# Fitting a Nanobody to a Mixed Greasy and Charged Surface on an N-Acetyltransferase

The target is an N-acetyltransferase from Bacillaceae, or perhaps one domain of it; enzymes of this family move an acetyl group from acetyl-CoA onto an amine. The binder is a nanobody. Every structure and every verdict on binding below was computed, not measured.

The site poses a chemical problem because it has two characters. One part is hydrophobic: L2, M22, V25, F26, C29 and F31. Around it lie charged residues, with E7, E13, E42 and D44 negative and K9 positive. Between them runs a strand, I12 to T16, whose backbone can hydrogen-bond with a binder loop. A good binder must bury grease, match charge and follow that strand, all at once.

Target sequence: MLFAQSEEKIRIEAYTRHDNAMRKVFTRCNFQKEGYLRHSWENDDGTVDNSLIYAIIRKDWEQKTKTPVKIDGVPY

Starting nanobody: QVQLQESGGGLVQAGGSLRLSCAASEHLDSLEATGWFRQAPGKEREFVAAIYRLLDITYYADSVKGRFTISRDNAKRTQYLQMSSLKPEDTAVYYCAANSKINLNLRPGNFAYWGQGTQVTVSS

Predicted starting complex, target first:
Amino acid sequence: MLFAQSEEKIRIEAYTRHDNAMRKVFTRCNFQKEGYLRHSWENDDGTVDNSLIYAIIRKDWEQKTKTPVKIDGVPY
Amino acid sequence: QVQLQESGGGLVQAGGSLRLSCAASEHLDSLEATGWFRQAPGKEREFVAAIYRLLDITYYADSVKGRFTISRDNAKRTQYLQMSSLKPEDTAVYYCAANSKINLNLRPGNFAYWGQGTQVTVSS
């Protein structure tokens, strides 16, 4: 259960490396991609990669809706 | 504000088994990620195992796959690490860790809550 009735959680954030197959799992679970985070993933060998942030909100989980991620069209 | 407390460490012979417990101050459903790290003398804290609640996925370090099993008991607010076929290389302080976020980068800096650690010593 993603959001229990008895908890105050309103949002779950998820981070994965930009090329990880888990992107498909997050999408199937109705998470939405909210950003591409450059040089945010430190590997064990000290090199860096990029990550993605996905999130799902309680409103969308409970109502089976898809609230838009409104990055495009926001100036600056 | 989440408190974690490990127990079950001790001295064991090579080939033996131990079960570590980690009691949490909150219901485990509020912790999307819970896991175990370990630190041997002179080494950095390294990942051992993690369970992700929402994804229903477990991860294990290659060095422990097939020998260790992570699990949760929500009624007891406790996660477990069942360790089998122990080797001297498993000797370390074992730490319980948790996060309310799903961060699949299994580095210590990506876990928000930590226990105090429990010593596991495996003699040859």
């Amino acid at each position: 259960m993603l959001f229990a009735q008895s908890e105050e959680k309103i949002r779950i954030e998820a981070y994965t490396r930009h090329d990880n197959a888990m992107r498909k799992v997050f999408t199937r679970c109705n998470f939405q991609k909210e950003g591409y985070l450059r040089h945010s993933w430190e590997n064990d060998d000290g090199t860096v990669d990029n990550s993605l942030i996905y999130a799902i909100i309680r409103k969308d989980w409970e109502q089976k809706t898809k609230t838009p991620v409104k990055i495009d069209g926001v100036p600056y | 504000q989440v408190q974690l407390q490990e127990s079950g460490g001790g001295l064991v012979q090579a080939g033996g088994s131990l079960r570590l417990s980690c009691a949490a101050s909150e219901h485990l459903d509020s912790l999307e990620a819970t896991g175990w790290f370990r630190q041997a003398p002179g080494k950095e804290r390294e990942f051992v195992a993690a369970i992700y609640r929402l994804l229903d996925i477990t991860y294990y370090a290659d060095s422990v796959k097939g020998r260790f099993t992570i699990s949760r008991d929500n009624a007891k607010r406790t996660q477990y690490l069942q360790m089998s076929s122990l080797k001297p290389e498993d000797t370390a302080v074992y730490y319980c860790a948790a996060n309310s976020k799903i961060n699949l980068n299994l580095r210590p800096g990506n876990f928000a809550y930590w226990g105090q650690g429990t010593q596991v010593t495996v003699s040859s």

Residues are numbered sequentially along each chain, not by an antibody scheme. In the starting model, the binder's L54 and L55 in CDR2 covered the hydrophobic patch, and I102 and L104 in CDR3 bonded backbone to backbone with the target strand. K101 paired with the target's E13, and R107 with E42 and D44. Each candidate below is compared with its parent, the best design up to that point.

## The polar end of CDR3

The opening candidate carried N105→D and R107→P, and it was much less likely to bind, by the model. In the parent, N105 packed on the target's W41 and its side chain hydrogen-bonded to the backbone of E42, while R107 formed salt bridges with E42 and D44. With both mutations, the model could not place the binder reliably. A likely reason is charge: the pair added a negative group and removed a positive one beside two acids.

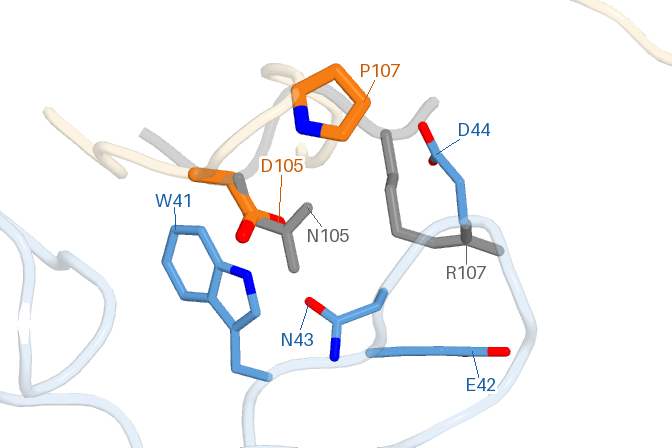
N105→D and R107→P, laid onto the earlier design's pose, near the target's W41, E42, N43 and D44; old side chains are gray, new ones orange and target residues blue. The close-ups each come from a single predicted structure, whose polar contacts are dashed; the text goes by what most predictions agree on, which may be fewer bonds.

## CDR2 and the hydrophobic patch

Next came R53→Y, L54→I and L104→F together, a candidate inferior to its parent by the score. Y53 lost the side-chain hydrogen bonds that R53 had made to the backbone of M1 and L2. I54 still touched L2 but not F31, and F104 kept its backbone bond to Y15 and its packing on F26 while losing M22. Nearby, I102 also came away from I12 and F26. The thinner hydrophobic contact probably hurt, though no single mutation can be blamed.

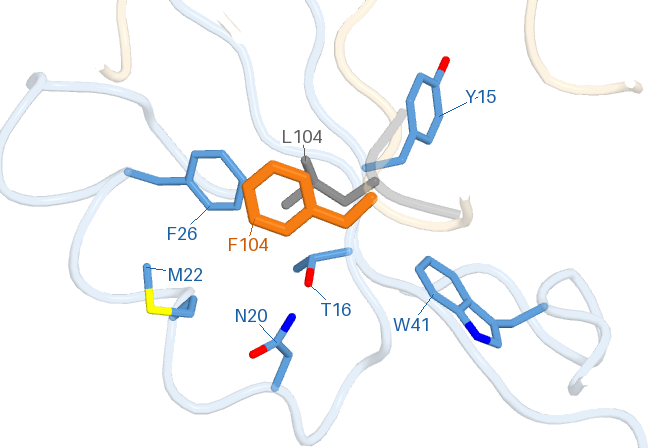
L104→F beside the target's Y15, T16, N20, M22, F26 and W41.

The following candidate combined L54→F, D56→G and N105→H. By the model it was more likely to bind than the parent, and it became the new parent. F54 reached L2, C29, F31 and W61, where leucine had touched only L2 and F31. H105 kept the contacts of N105 and also packed on E42, whereas residue 56 had no steady contact before or after. The broad aromatic ring at 54 plausibly helped by covering more of the patch, but the three mutations were not separated.

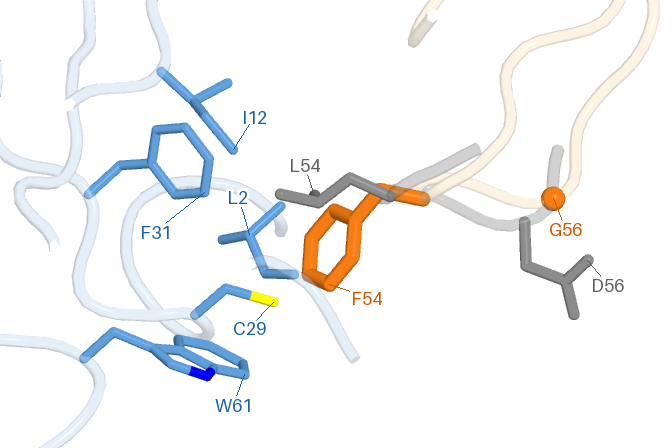
L54→F and D56→G near the target's L2, I12, C29, F31 and W61.

Four mutations then arrived at once: S30→Y, R53→G, F54→P and R107→K. The result was far inferior by the score. Y30 did gain contacts, packing on Q5 and S6 and hydrogen-bonding to K9 and Q5. Against that, G53 lost the bond to the backbone of M1, and P54 touched only L2. K107 held its salt bridge with D44. The small proline probably left much of the patch uncovered, a loss that the new contacts at Y30 did not offset.

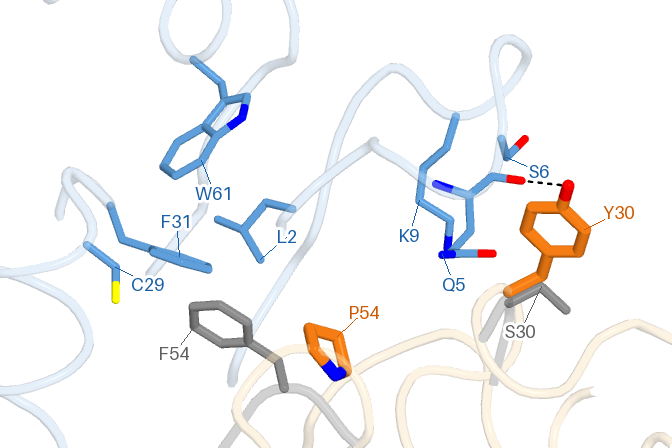
F54→P and S30→Y near the target's L2, Q5, S6, K9, C29, F31 and W61.

F54→L was next paired with R107→P, and the model rated this candidate much less likely to bind. No dependable pose emerged, so only the parent's contacts can guide us: F54 on the patch, and R107 bonded to the backbone of E42 and N43 and bridged to D44. Proline has no charge to offer D44, which may have mattered, but the two changes were never tested apart.

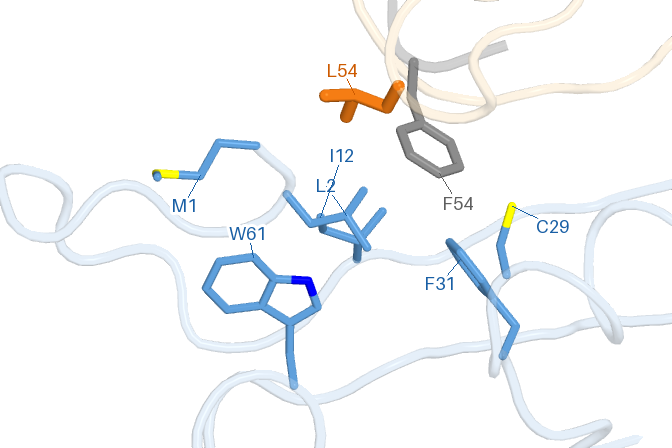
F54→L near the target's M1, L2, I12, C29, F31 and W61.

## CDR3 along the target strand

I102→V and L104→H moved the work to the middle of CDR3, and the candidate was far inferior to the parent by the score. I102 had packed on I12, A14, F26 and F31, and L104 on T16, M22 and F26, with both also held by backbone bonds to the strand. The prediction gave no firm placement for the variant. Histidine's polarity suits the greasy surroundings of 104 poorly, which is one plausible cause.

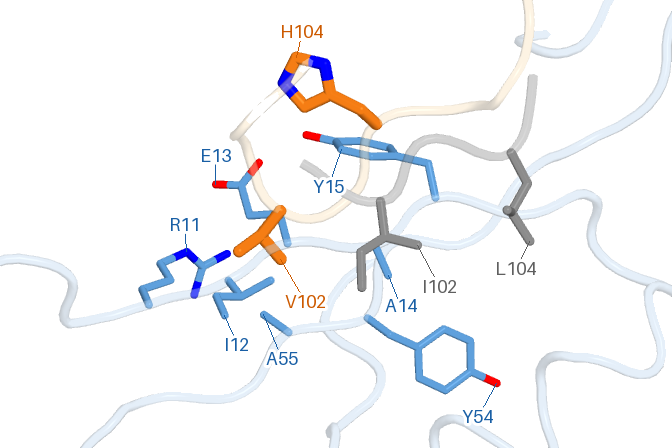
I102→V and L104→H, laid onto the earlier design's pose, near the target's R11, I12, E13, A14, Y15, Y54 and A55.

Another candidate joined D29→S, F54→L, L104→N and H105→L. It too was much less likely to bind, by the model, and its pose was not trustworthy. D29 had made only slight contact with K9, so the other three sites had more to lose. Polar asparagine in place of L104, facing M22 and F26, is a reasonable suspect, though not an isolated one.

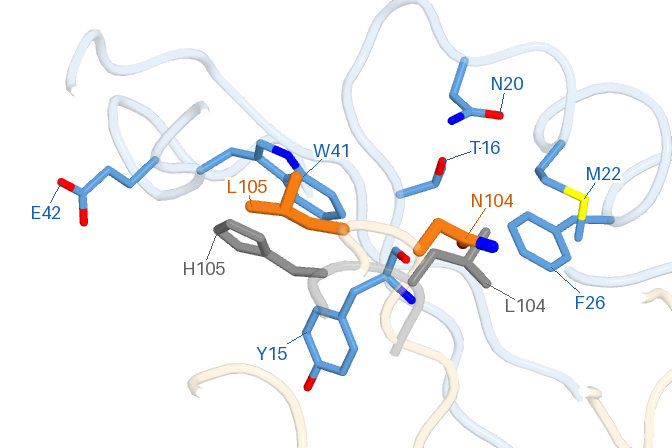
L104→N and H105→L near the target's Y15, T16, N20, M22, F26, W41 and E42.

With E32→V, K101→M, N103→D and R107→H, the changes fell mostly on polar and charged positions. This candidate was far inferior by the score, again without a settled pose. In the parent, E32 packed on I12, N103 packed on Y15, K101 bridged to E13 and R107 to D44. Weakening the positive charge opposite those two acids probably contributed.

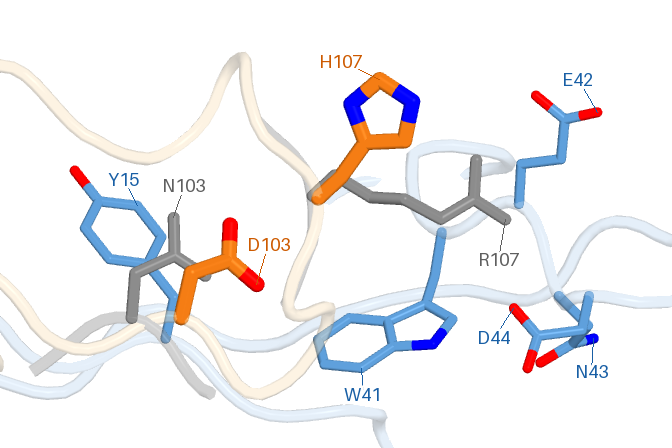
R107→H and N103→D, laid onto the earlier design's pose, near the target's Y15, W41, E42, N43 and D44.

I57→V and I102→R followed, and the model judged the pair much less likely to bind. I57 had packed on M22, and valine is only slightly smaller. Arginine is the more drastic change, since it would put a charge where I102 had met I12, A14, F26 and F31. That mismatch may explain the lack of a reliable pose.

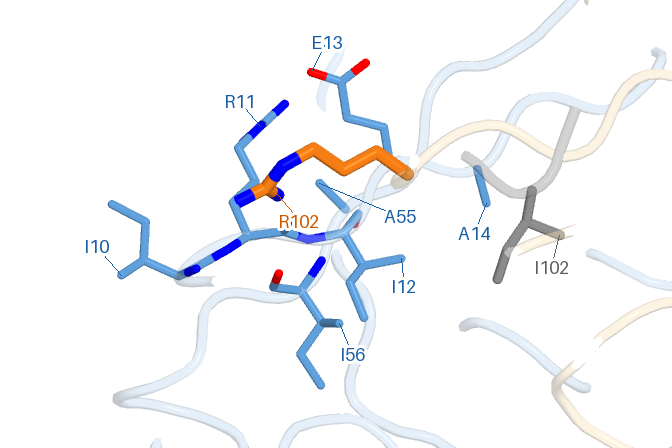
I102→R, laid onto the earlier design's pose, near the target's I10, R11, I12, E13, A14, A55 and I56.

F54→L, I102→L and L104→R made up the next candidate, far inferior to its parent by the score. All three positions had faced hydrophobic residues, and the first two stayed hydrophobic. At 104, a charge replaced the side chain that had packed on M22 and F26, a likely source of trouble. The binder's predicted position was too uncertain to say more.

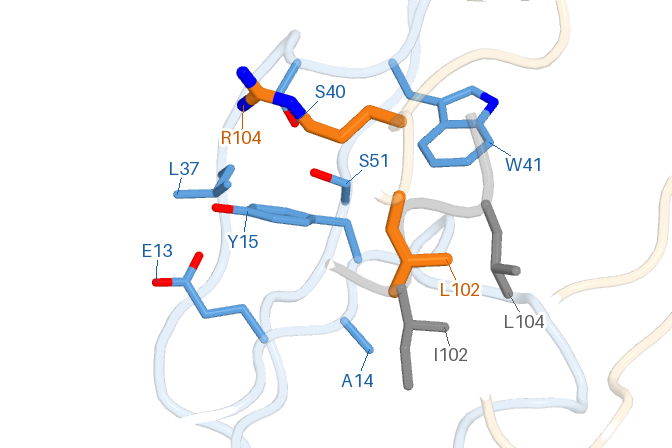
I102→L and L104→R near the target's E13, A14, Y15, L37, S40, W41 and S51.

A further set held S30→T, F54→T, L104→K and R107→K. By the model, it was much less likely to bind, and no pose could be relied on. S30 had scarcely met K9, and K107 kept the positive charge. Threonine at 54 and lysine at 104, by contrast, both put polar groups against the hydrophobic patch, which probably weakened the fit.

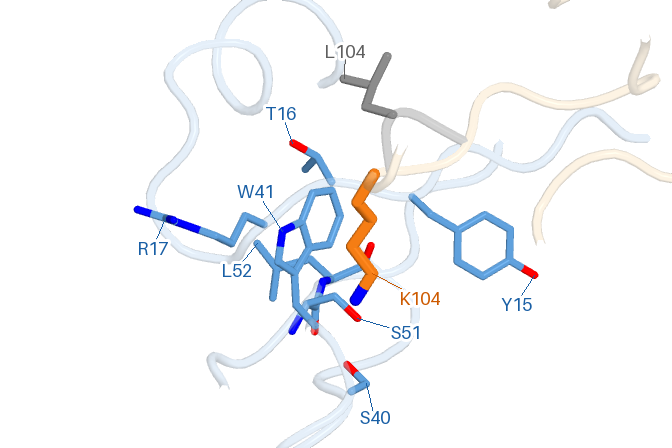
L104→K, laid onto the earlier design's pose, near the target's Y15, T16, R17, S40, W41, S51 and L52.

## Lysines and the target's first residues

Two lysines were introduced in CDR2, R53→K and I57→K, and the candidate was superior by the score. It became the parent. K53 gave up the bond to the backbone of M1 and still sat near the like-charged K9, while K57 went on packing on M22. The larger shift was next door: F54 now also packed on M22, V25 and F26, as L55 moved off M22 and F26. That wider aromatic contact may account for the gain, although neither lysine was tried alone.

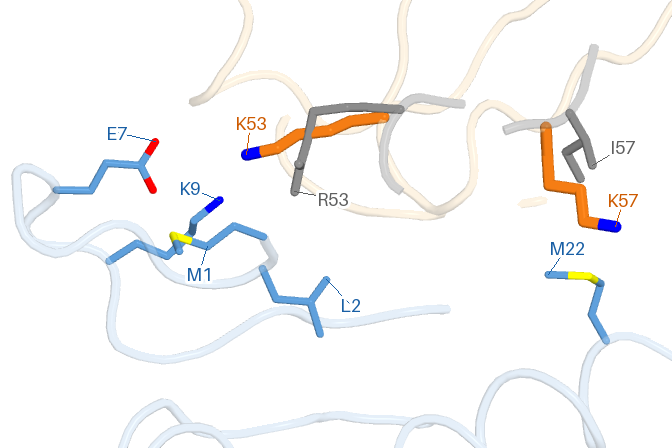
R53→K and I57→K near the target's M1, L2, E7, K9 and M22.

D29→N, Y52→L, H105→N and L106→F were then combined, giving a candidate more likely to bind, by the model, and it took over as parent. D29 had sat close to the like-charged E7; N29 packed on E7 and formed a backbone hydrogen bond to K9. N105 kept its contact with W41 and its bond to the backbone of E42. Residues 52 and 106 had no steady target contact either way. Relief of the repulsion at E7 is a sensible explanation, but not a proven one.

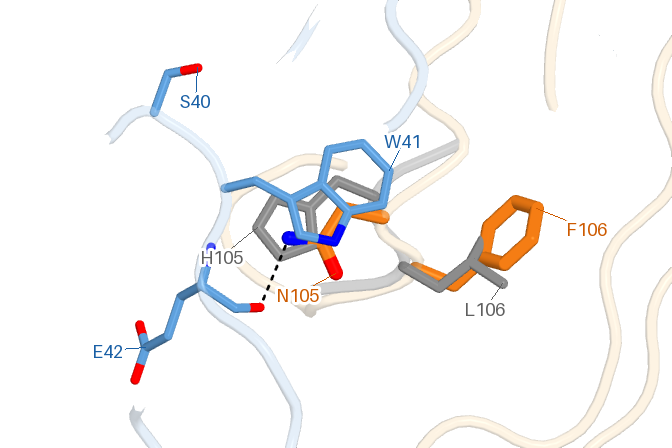
H105→N and L106→F near the target's S40, W41 and E42.

## Grease and charge across both loops

In the next candidate, F54→L, L55→Q and K101→L appeared together, and the score placed it far below the parent. L54 kept F26, C29 and F31 but lost L2, M22 and V25. Q55, like L55 before it, made only passing contact with V25 and C29. L101 packed on E13 and Y15 yet could not form the salt bridge that K101 had made with E13, and this lost charge pairing may have been costly.

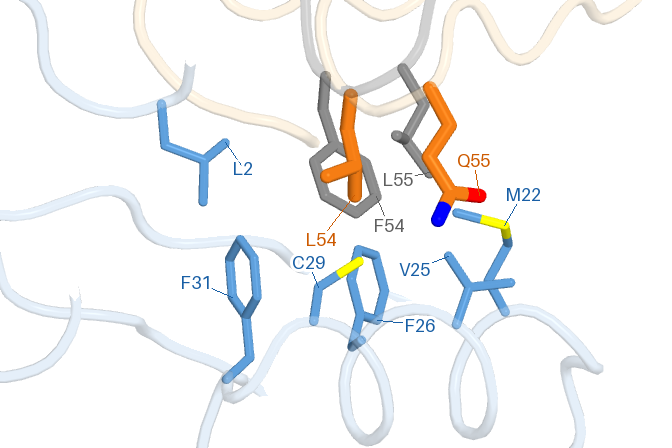
F54→L and L55→Q near the target's L2, M22, V25, F26, C29 and F31.

S30→D, N103→E and L104→V came next, a candidate much less likely to bind, by the model. D30 hydrogen-bonded to S6 but lay near the like-charged E8, and E103 had only a weak hold on Y15 and W41. V104 lost its backbone bond to Y15 and its packing on M22 and F26, touching T16 and W41 instead. Valine's smaller side chain may fill this spot less well. I102 regained I12 and F26, without rescuing the prediction.

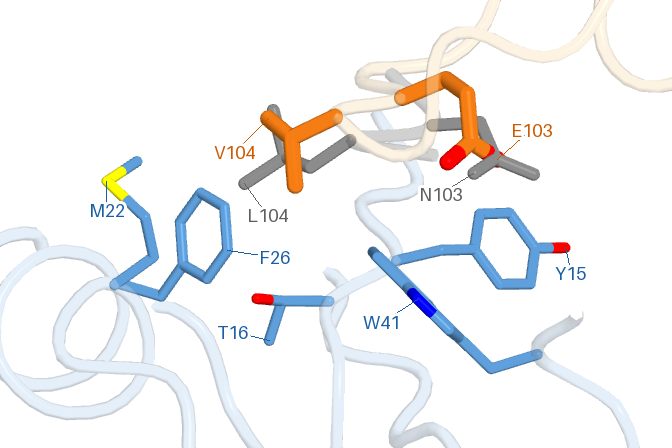
L104→V and N103→E near the target's Y15, T16, M22, F26 and W41.

The last candidate carried Y59→R, I102→G and L104→H, and it was far inferior by the score. Y59 had only grazed M22. I102 had packed on A14, and L104 on T16, M22 and F26, with both bonded to the strand's backbone. Glycine has no side chain to pack and histidine is more polar than leucine, so lost hydrophobic contact is a fair inference for the missing stable pose.

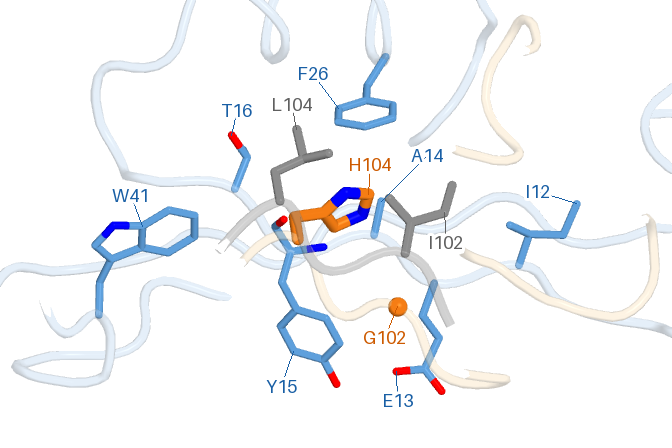
L104→H and I102→G, laid onto the earlier design's pose, near the target's I12, E13, A14, Y15, T16, F26 and W41.

## The resulting design

The best design overall was therefore the parent created by D29→N, Y52→L, H105→N and L106→F. By the model, it was much more likely to bind than the starting nanobody. In its predicted complex, K53 also formed a salt bridge with the target's E7.

Final nanobody: QVQLQESGGGLVQAGGSLRLSCAASEHLNSLEATGWFRQAPGKEREFVAAILKFLGKTYYADSVKGRFTISRDNAKRTQYLQMSSLKPEDTAVYYCAANSKINLNFRPGNFAYWGQGTQVTVSS

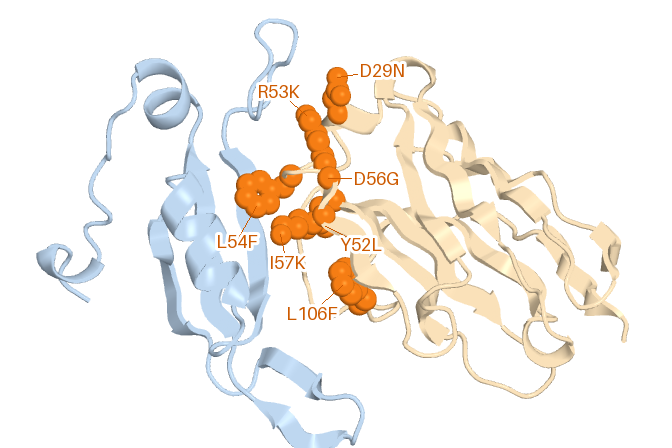
The whole final complex, with the target pale blue, the binder pale orange and the side chains that differ from the start shown as orange spheres.

## What this target wants from a binder

The predictions favored a large aromatic side chain at 54, spread over L2, M22, V25, F26, C29 and F31. Leucine served there in the starting design, but every later return to it came in a losing set, as did isoleucine, proline and threonine.

In CDR3, they favored isoleucine at 102 and leucine at 104, which combine hydrophobic packing with backbone bonds to the strand. Polar or charged replacements at 104 always accompanied large losses, and phenylalanine and valine fared poorly too. At 102, even valine and leucine appeared only in failing sets. Since other mutations were always present, these are strong hints rather than isolated effects.

Charge should complement the target: lysine at 101 for E13, and arginine at 107 for D44. Lysine at 107 kept the right charge but was seen only in losing company. At 105, asparagine and histidine both served, each bonding to the backbone of E42, whereas aspartate and leucine occurred only in losing sets. Asparagine at 29 and lysine at 53 suited the surroundings of E7, and lysine at 57 was compatible with M22.

What to avoid, on these predictions, is polarity against the hydrophobic patch, added negative charge near the target's acids, and proline at 54 or 107.